Target, a DUF4037 domain-containing protein from an uncultured Anaerosporobacter species: MLFNLRDNTSEQYYPQNLWKKTLLTQLKQLILEDYFELLKSVKRNNFAESNILYGNVLSGIYHIAFIMTQSYYPWRTHLVWAFNNLDISKSKLGKYIELLLCEYDWNKRVEILHDIIEFLKDYIRRNDLLPEVNLFSEDLENELIWSERLSAWNNPKWKDFVLEKQEEAVKNGYSHSEFWVWSLWS

Starting design, a 65-residue minibinder: MSEEEKLEAYKKRLKGEKKFAKKVKKEIIERLGDEPEISDVLLDDVDNAEDLISFRMKRLGVKED

A model of the two together, with the target as the first chain:
């Protein structure tokens, strides 16, 4: 992103439906994919894969923190610095992240990450950020999946069309625009 | 490039992105309009992207051609 418009009121920084969709997509990626795959990788002692997945999980946590506070995040080399300037960094989230970054035992890391995920879910509930989604459902996987239209994701016409337009966007130099932020493909 | 040249390039890109969004919406209607389960989802997503592009254009004083 070349320009930061964060100084406006947080409720008007992004259109509300785009913002909520982006938050939901990032939560699904974090909870159902990256963290789950990390747990499996740690259990299997696949440490090279664990390091890669750990980076993805950390990145997801930081991005969700910016999204929940309706803040525009910077390039990845400035992501941690920008996070430390958010008020949420002074909450339990910041303390969990500090503990996590000093921890090297994989079993303890995944326990701290679980606490972070629970904090994020509780923050979203307390602030009514996703009222249509029960993040504390006993069947969270189905709750998160049914919040999107699964039939569209499996339709080859949808997939082919989206991939075609993404390629056209790249050819026109639009690959880093806001148009790509919430691509239908995850 | 100077900072002013970078800003003007970004403004030009926003204009192009808005035209691209309008083109994509037209193509969704023409090619997928008889499958509303697909086209409604895609149109909503492109509408939201176009709204974000328009918001940024307004804040930068960029006029649509």
């Amino acid at each position: 992103m070349l320009f930061n418009l964060r100084d406006n009121t947080s409720e008007q920084y992004y259109p509300q439906n785009l913002w909520k969709k982006t938050l939901l997509t990032q939560l699904k990626q974090l909870i159902l994919e990256d963290y789950f795959e990390l747990l499996k990788s740690v259990k299997r002692n696949n440490f090279a894969e664990s390091n890669i997945l750990y980076g993805n999980v950390l990145s997801g946590i930081y991005h969700i923190a910016f999204i929940m506070t309706q803040s525009y995040y910077p390039w990845r080399t400035h992501l941690v610095w920008a996070f430390n300037n958010l008020d949420i960094s002074k909450s339990k989230l910041g303390k969990y992240i500090e503990l996590l970054l000093c921890e090297y035992d994989w079993n303890k890391r995944v326990e701290i990450l679980h606490d972070i995920i629970e904090f994020l879910k509780d923050y979203i509930r307390r602030n009514d950020l996703l009222p249509e989604v029960n993040l504390f459902s006993e069947d969270l996987e189905n709750e998160l999946i049914w919040s999107e239209r699964l039939s569209a994701w499996n339709n080859p016409k949808w997939k082919d069309f989206v991939l075609e337009k993404q390629e056209e966007a790249v050819k026109n130099g639009y690959s880093h625009s806001e148009f790509w932020v919430w691509s239908l493909w995850s | 490039m100077s900072e002013e040249e970078k800003l003007e390039a970004y403004k030009k890109r926003l204009k192009g992105e808005k035209k691209f969004a309008k083109k994509v919406k037209k193509e969704i209607i023409e090619r997928l309009g008889d499958e509303p389960e697909i086209s409604d989802v895609l149109l909503d997503d492109v509408d939201n992207a176009e709204d974000l592009i328009s918001f940024r254009m307004k804040r930068l004083g960029v006029k649509e051609d």

The site combined the target's N-terminal region, a helical stretch around W158, F161 and K165, and a loop carrying Y174 and F179. The binder lay against it with two helices joined by a loop. All structures and binding effects here were computed predictions, not measurements. Each candidate was built on the best design so far, the incumbent, and compared with it.

## Candidate 1: both helices

Consider Y10->F + E27->F + A49->L, which was predicted to worsen binding. In the binder's first helix, Y10 had packed on target L2, and E27 had touched target F161 and formed a salt bridge with K165. Binder A49, in the second helix, had rested on target F179. The model could not place this variant reliably, so no new contacts were available to single out a cause.

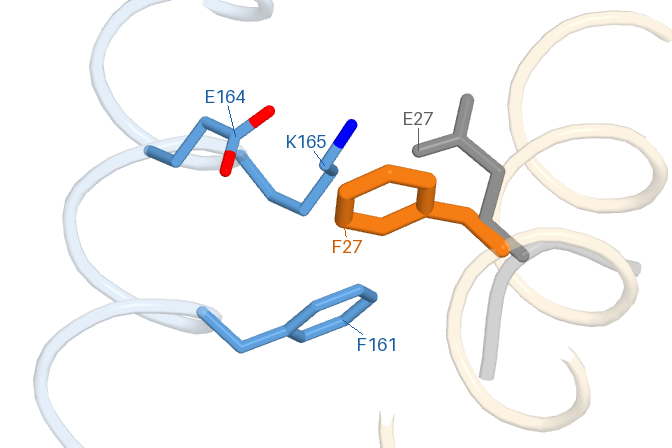
E27->F laid onto the earlier pose near target F161, E164 and K165, with the old side chain gray, the new one orange and target residues blue. The close-ups each come from a single predicted structure, whose polar contacts are dashed; the text goes by what most predictions agree on, which may be fewer bonds.

## Candidate 2: early second helix

Bearing I38->Y, the binder was predicted to bind about as strongly as before. I38 had packed on target N155 and W158. In a shifted pose, the tyrosine kept W158 and hydrogen-bonded to target N17, while the salt bridge to target K157 passed from binder E35 to D34. Binder L42 lost target F161. The gains and losses may have cancelled, and the starting design stayed.

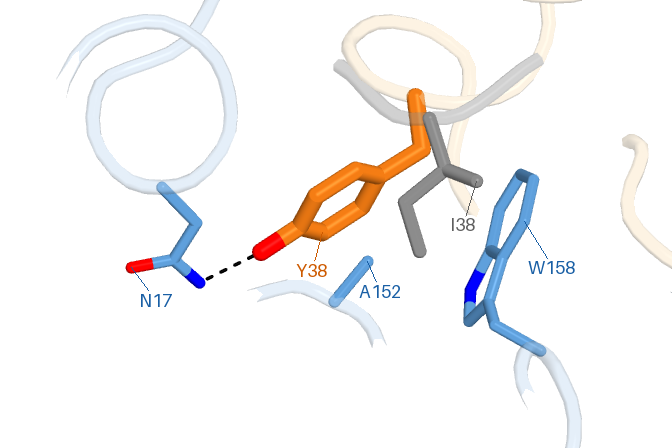
I38->Y near target N17, A152 and W158, with the old binder laid onto the new pose.

## Candidate 3: middle of the first helix

Per the model, R13->K + F20->I moved binding downward. Both original residues had packed on target Y174, and binder F20 had also reached target E168, A169 and F179. A shorter, branched isoleucine might fill that space less well than a ring, but the pose was uncertain and neither mutation was tried alone.

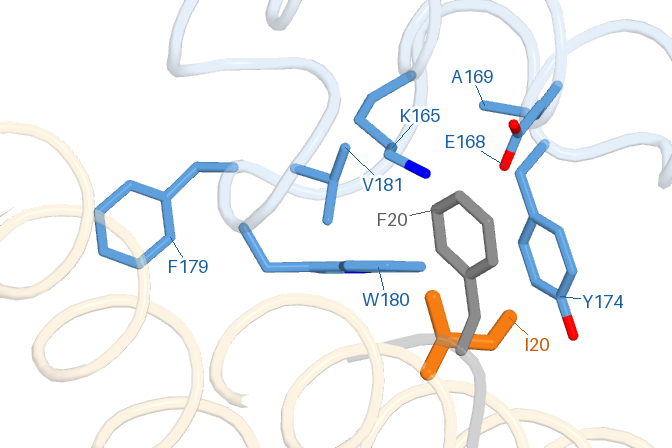
F20->I among target residues including E168, A169, Y174 and F179.

## Candidate 4: first helix and loop

Given E27->F + E35->K, the model expected diminished binding. The binder's glutamates had paired with target K165 and K157, respectively. Removing both acids and putting a positive charge near K157 plausibly hurt, though no dependable pose emerged to confirm it.

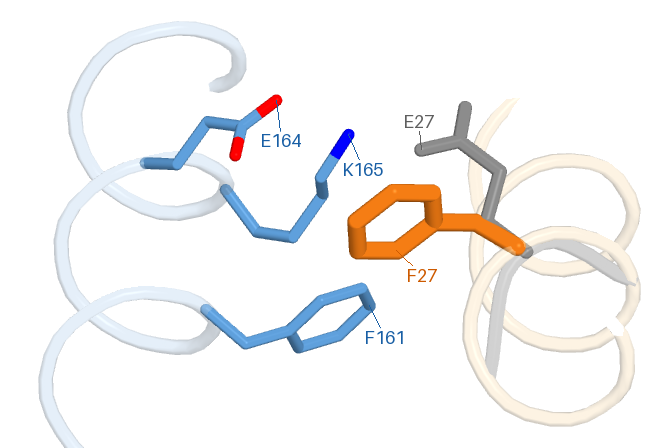
E27->F laid onto the earlier pose beside target F161, E164 and K165.

## Candidate 5: position 13

R13->V came out as probably indistinguishable from the incumbent in predicted binding. Valine packed on target Y174, as arginine had. The pose shifted, with binder F20 gaining target W180 and binder D45 losing target W182. Position 13 apparently did not need its charge, but the mutation was not kept.

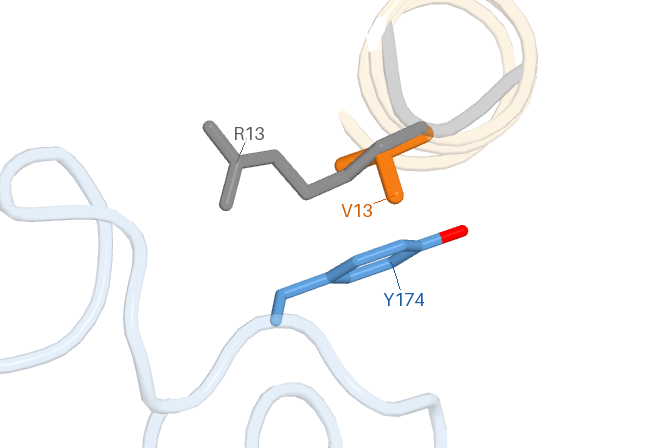
R13->V beside target Y174, with the old binder laid onto the new pose.

## Candidate 6: two first-helix positions

With L7->M + E27->W, predicted binding worsened. Binder L7 had made no consistent contact, whereas E27 had paired with target K165, and the variant's placement was unresolved. Suspicion fell on trading that acid for a bulky ring, although E27 was again not changed alone.

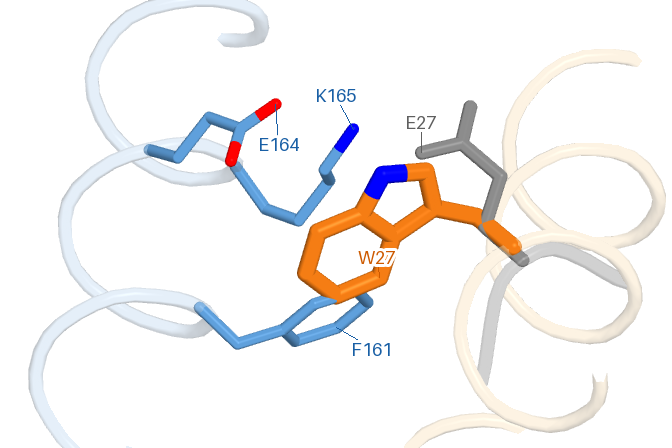
E27->W laid onto the earlier pose near target F161, E164 and K165.

## Candidate 7: positions 13 and 49

Bearing R13->Q + A49->M, the binder was predicted to bind more strongly. Glutamine kept the packing on target Y174. Where alanine had touched only target F179, methionine also reached W180, L184 and W185, and binder F20 gained W180 too. A long, flexible hydrophobe seemed to suit this aromatic patch, though its effect was not isolated. Both mutations entered the new incumbent.

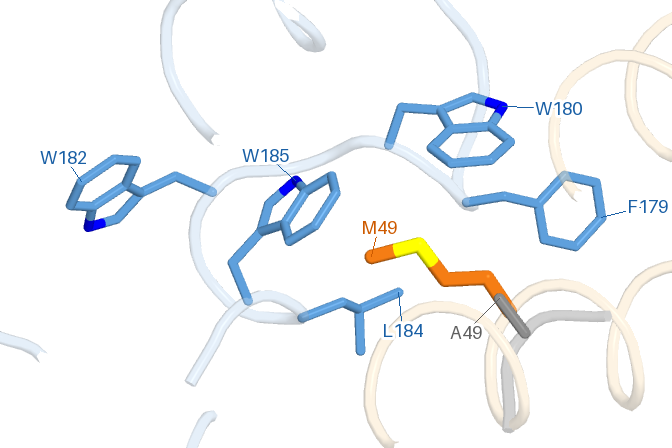
A49->M with target F179, W180, W182, L184 and W185.

## Candidate 8: toward the binder's ends

Per the model, K6->Y + L52->M + R56->Q moved binding upward. Binder K6 had lacked a regular partner, but in a shifted pose tyrosine packed on target F3, P74, W75 and H78 and hydrogen-bonded to the W75 backbone. Binder A9 and Q13 also met W75, with Q13 leaving target Y174.

In the second helix, M52 kept leucine's contacts with target L18 and F179 and added Y14 and H176. Binder Q56 packed on target Y14, giving up arginine's salt bridge to E178 and its contact with F179. The broader packing presumably outweighed those losses, and all three mutations were carried forward.

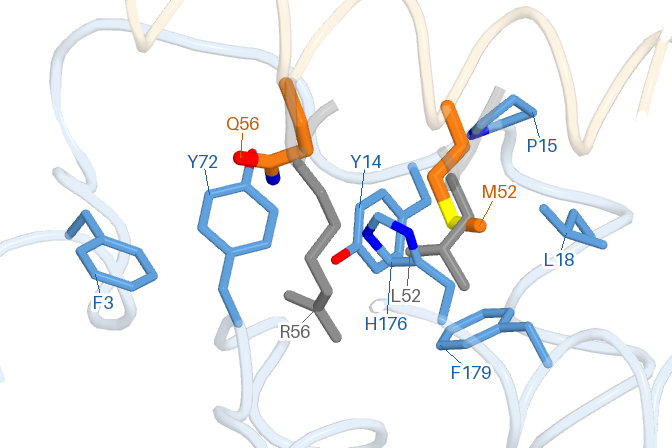
L52->M and R56->Q near target residues including Y14, L18, H176 and F179.

## Candidate 9: position 55

Given F55->Y, the model expected improved binding. In the incumbent, this second-helix phenylalanine had packed only on target E11. Tyrosine hydrogen-bonded to target E11 and the Y13 backbone, and packed on Y13, Y14 and P15. As the pose shifted, binder E17 picked up target S177 and F179. The added hydroxyl probably helped seat the ring against this partly polar loop, and the candidate became the incumbent.

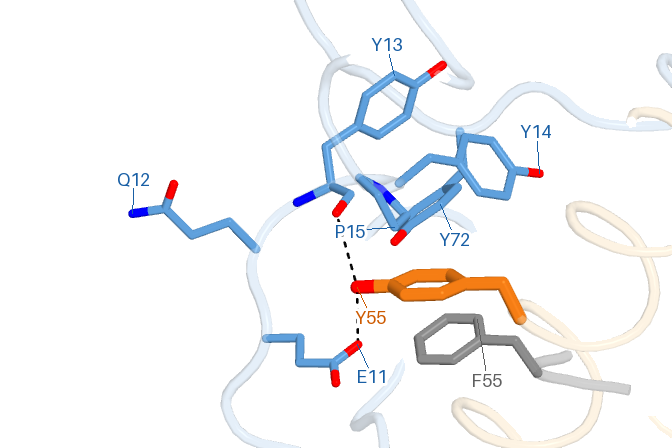
F55->Y beside target E11, Q12, Y13, Y14, P15 and Y72.

## Candidate 10: positions 6 and 35

Y6->W + E35->M was flagged as probably binding far more loosely than the incumbent. Tryptophan reached target F3, W81 and A82 but lost tyrosine's packing and backbone hydrogen bond at target W75. In the binder's loop, methionine touched target K157 without glutamate's salt bridge. The pose moved, and binder E17 lost target S177 and F179. Either mutation could have been responsible.

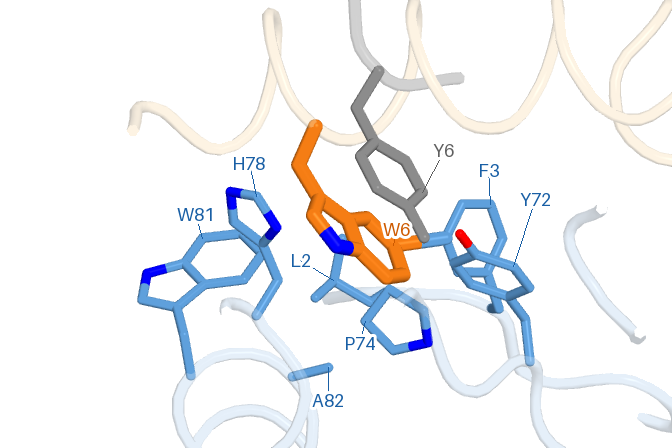
Y6->W among target residues including F3, P74, H78, W81 and A82.

## Candidate 11: late first helix

Consider R31->E, which greatly worsened predicted binding. Arginine had packed on target F161 and formed a salt bridge with E164, despite lying near K165. Glutamate kept only the F161 contact, and binder E17 lost target F179. The likeliest explanation was the broken charge pair, which apparently mattered more than any relief from repulsion by K165.

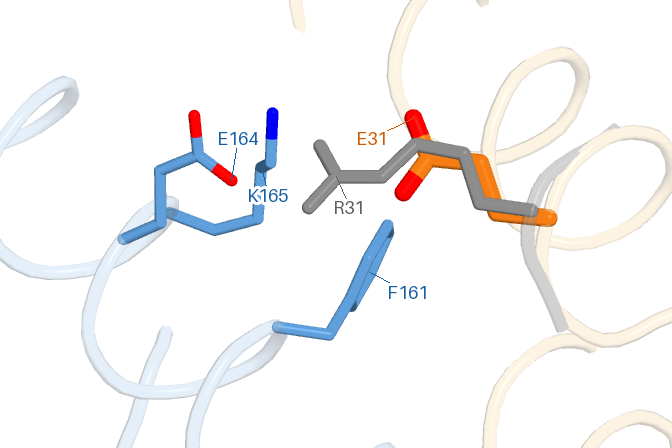
R31->E beside target F161, E164 and K165.

## Candidate 12: position 6

Bearing Y6->R, the binder was predicted to bind less strongly. Tyrosine had packed on target L2, P74, W75 and H78 and hydrogen-bonded to the W75 backbone. Arginine only grazed target W75 and R76. This lone mutation suggested that a flexible, charged chain was a poor substitute for the tyrosine ring and hydroxyl.

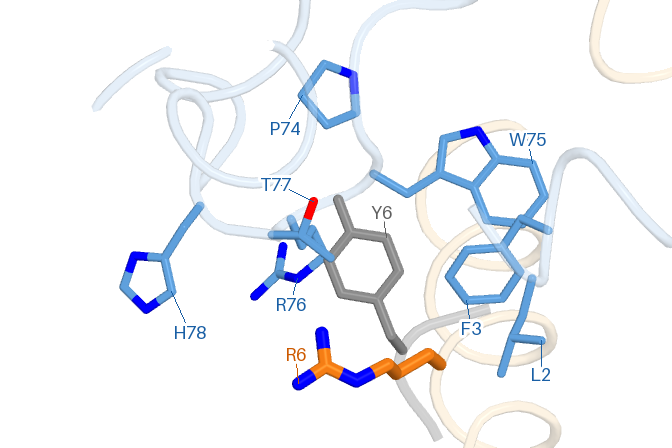
Y6->R near target residues including P74, W75, R76 and H78.

## Candidate 13: positions 6, 42 and 45

Per the model, Y6->F + L42->F + D45->K moved binding sharply downward. Binder F6 kept only the packing on target W75, without a hydrogen bond. Binder F42 retained target W158 but traded F161 for A152 and V162. Binder K45 hydrogen-bonded to the backbone of target S183 and S186, where aspartate had made only glancing contacts. Losing the hydroxyl at position 6 may have contributed, but the three effects could not be separated.

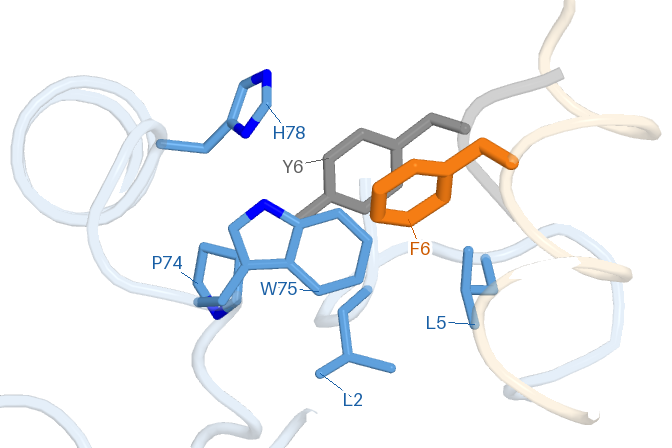
Y6->F near target L2, L5, P74, W75 and H78.

## Candidate 14: late second helix

Given R59->L, the model expected greatly diminished binding. Arginine had packed on target Y72, while leucine found no lasting partner. Farther away, binder Y6 lost its hydrogen bond to target W75, and binder A9 lost its packing there. Arginine's reach may have steadied this end of the complex, though the local contact hardly explained so large a drop.

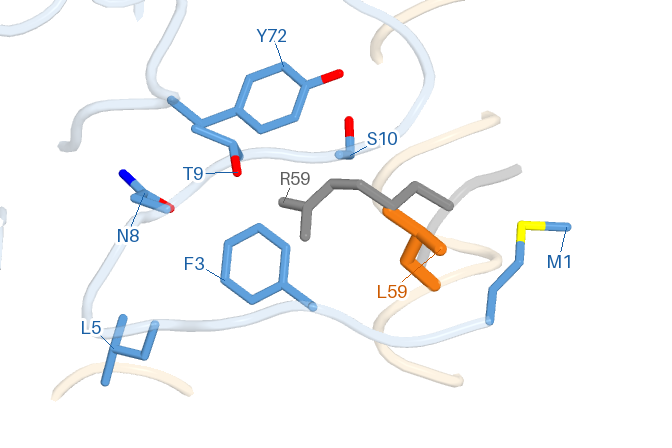
R59->L near target residues including N8, T9, S10 and Y72.

## Candidate 15: three polar positions

E27->S + N48->D + K58->Q was flagged as probably a far looser binder than the incumbent. Serine still touched target F161 but lost glutamate's salt bridge to K165. Binder D48 kept asparagine's packing on target L18 and, along with binder D45, gained a salt bridge to target K21. Binder Q58 lost lysine's faint contact with target N8. The new charge pairs did not rescue the design, and the missing K165 bridge was a plausible but unproven cause.

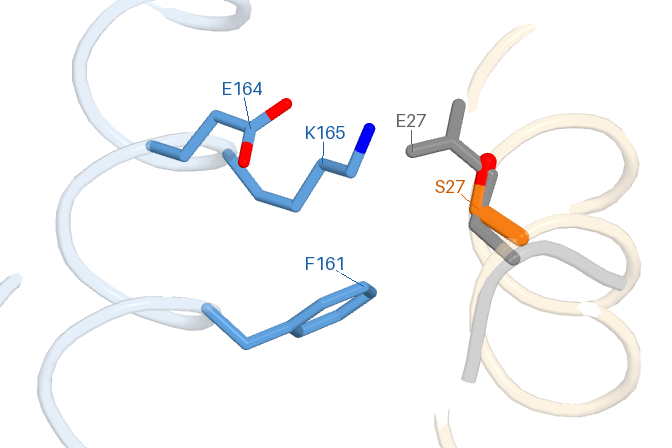
E27->S beside target F161, E164 and K165.

## Candidate 16: positions 17 and 49

With E17->F + M49->V, predicted binding worsened greatly. Binder F17 still packed on target Y174 and F179 but lost glutamate's hydrogen bonds to S177 and W180. Binder V49 touched target V181 instead of F179 and W180, and binder A21 also lost W180. Both mutations withdrew contacts from that tryptophan, so both may have contributed.

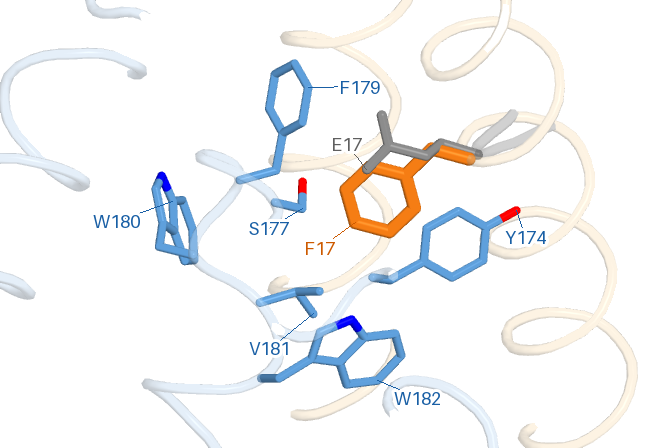
E17->F near target residues including Y174, S177, F179 and W180.

## What the predictions favored

Candidate 9 was the best design overall, carrying K6->Y + R13->Q + A49->M + L52->M + F55->Y + R56->Q. It had a confidently modelled interface and far better predicted binding than the start.

Final design: MSEEEYLEAYKKQLKGEKKFAKKVKKEIIERLGDEPEISDVLLDDVDNMEDMISYQMKRLGVKED

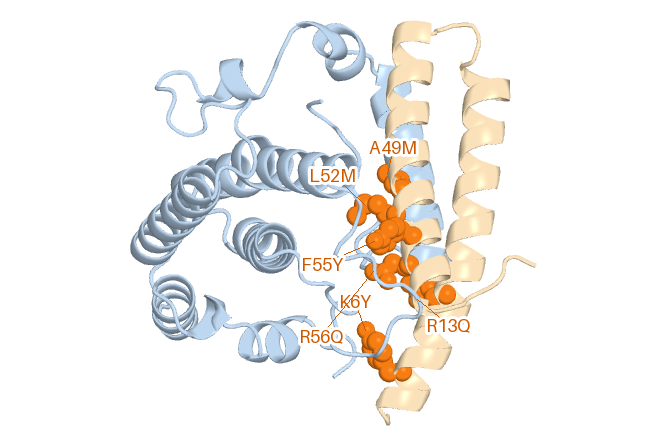
The whole final complex, with the target pale blue, the binder pale orange and side chains that differ from the start as orange spheres.

Single mutations gave the clearest guidance. The predictions favored binder Y55 against target E11 to P15, Y6 against target P74, W75 and H78, R31 paired with target E164, and R59 reaching target Y72. They disfavored arginine at 6, an acid at 31 and leucine at 59. Positions 13 and 38 each tolerated a quite different side chain.

Combined mutations suggested, less firmly, keeping binder F20 and methionines at 49 and 52 on the target's aromatic surface (Y14, Y174, F179 and W180), with E17 hydrogen-bonding to target S177 and W180. They also favored binder E27 and E35 opposite target K165 and K157, since every candidate replacing either acid was predicted to be worse. Overall, the model preferred hydrophobic packing supported by well-placed hydrogen bonds and salt bridges, and disfavored trading those polar anchors for hydrophobic bulk.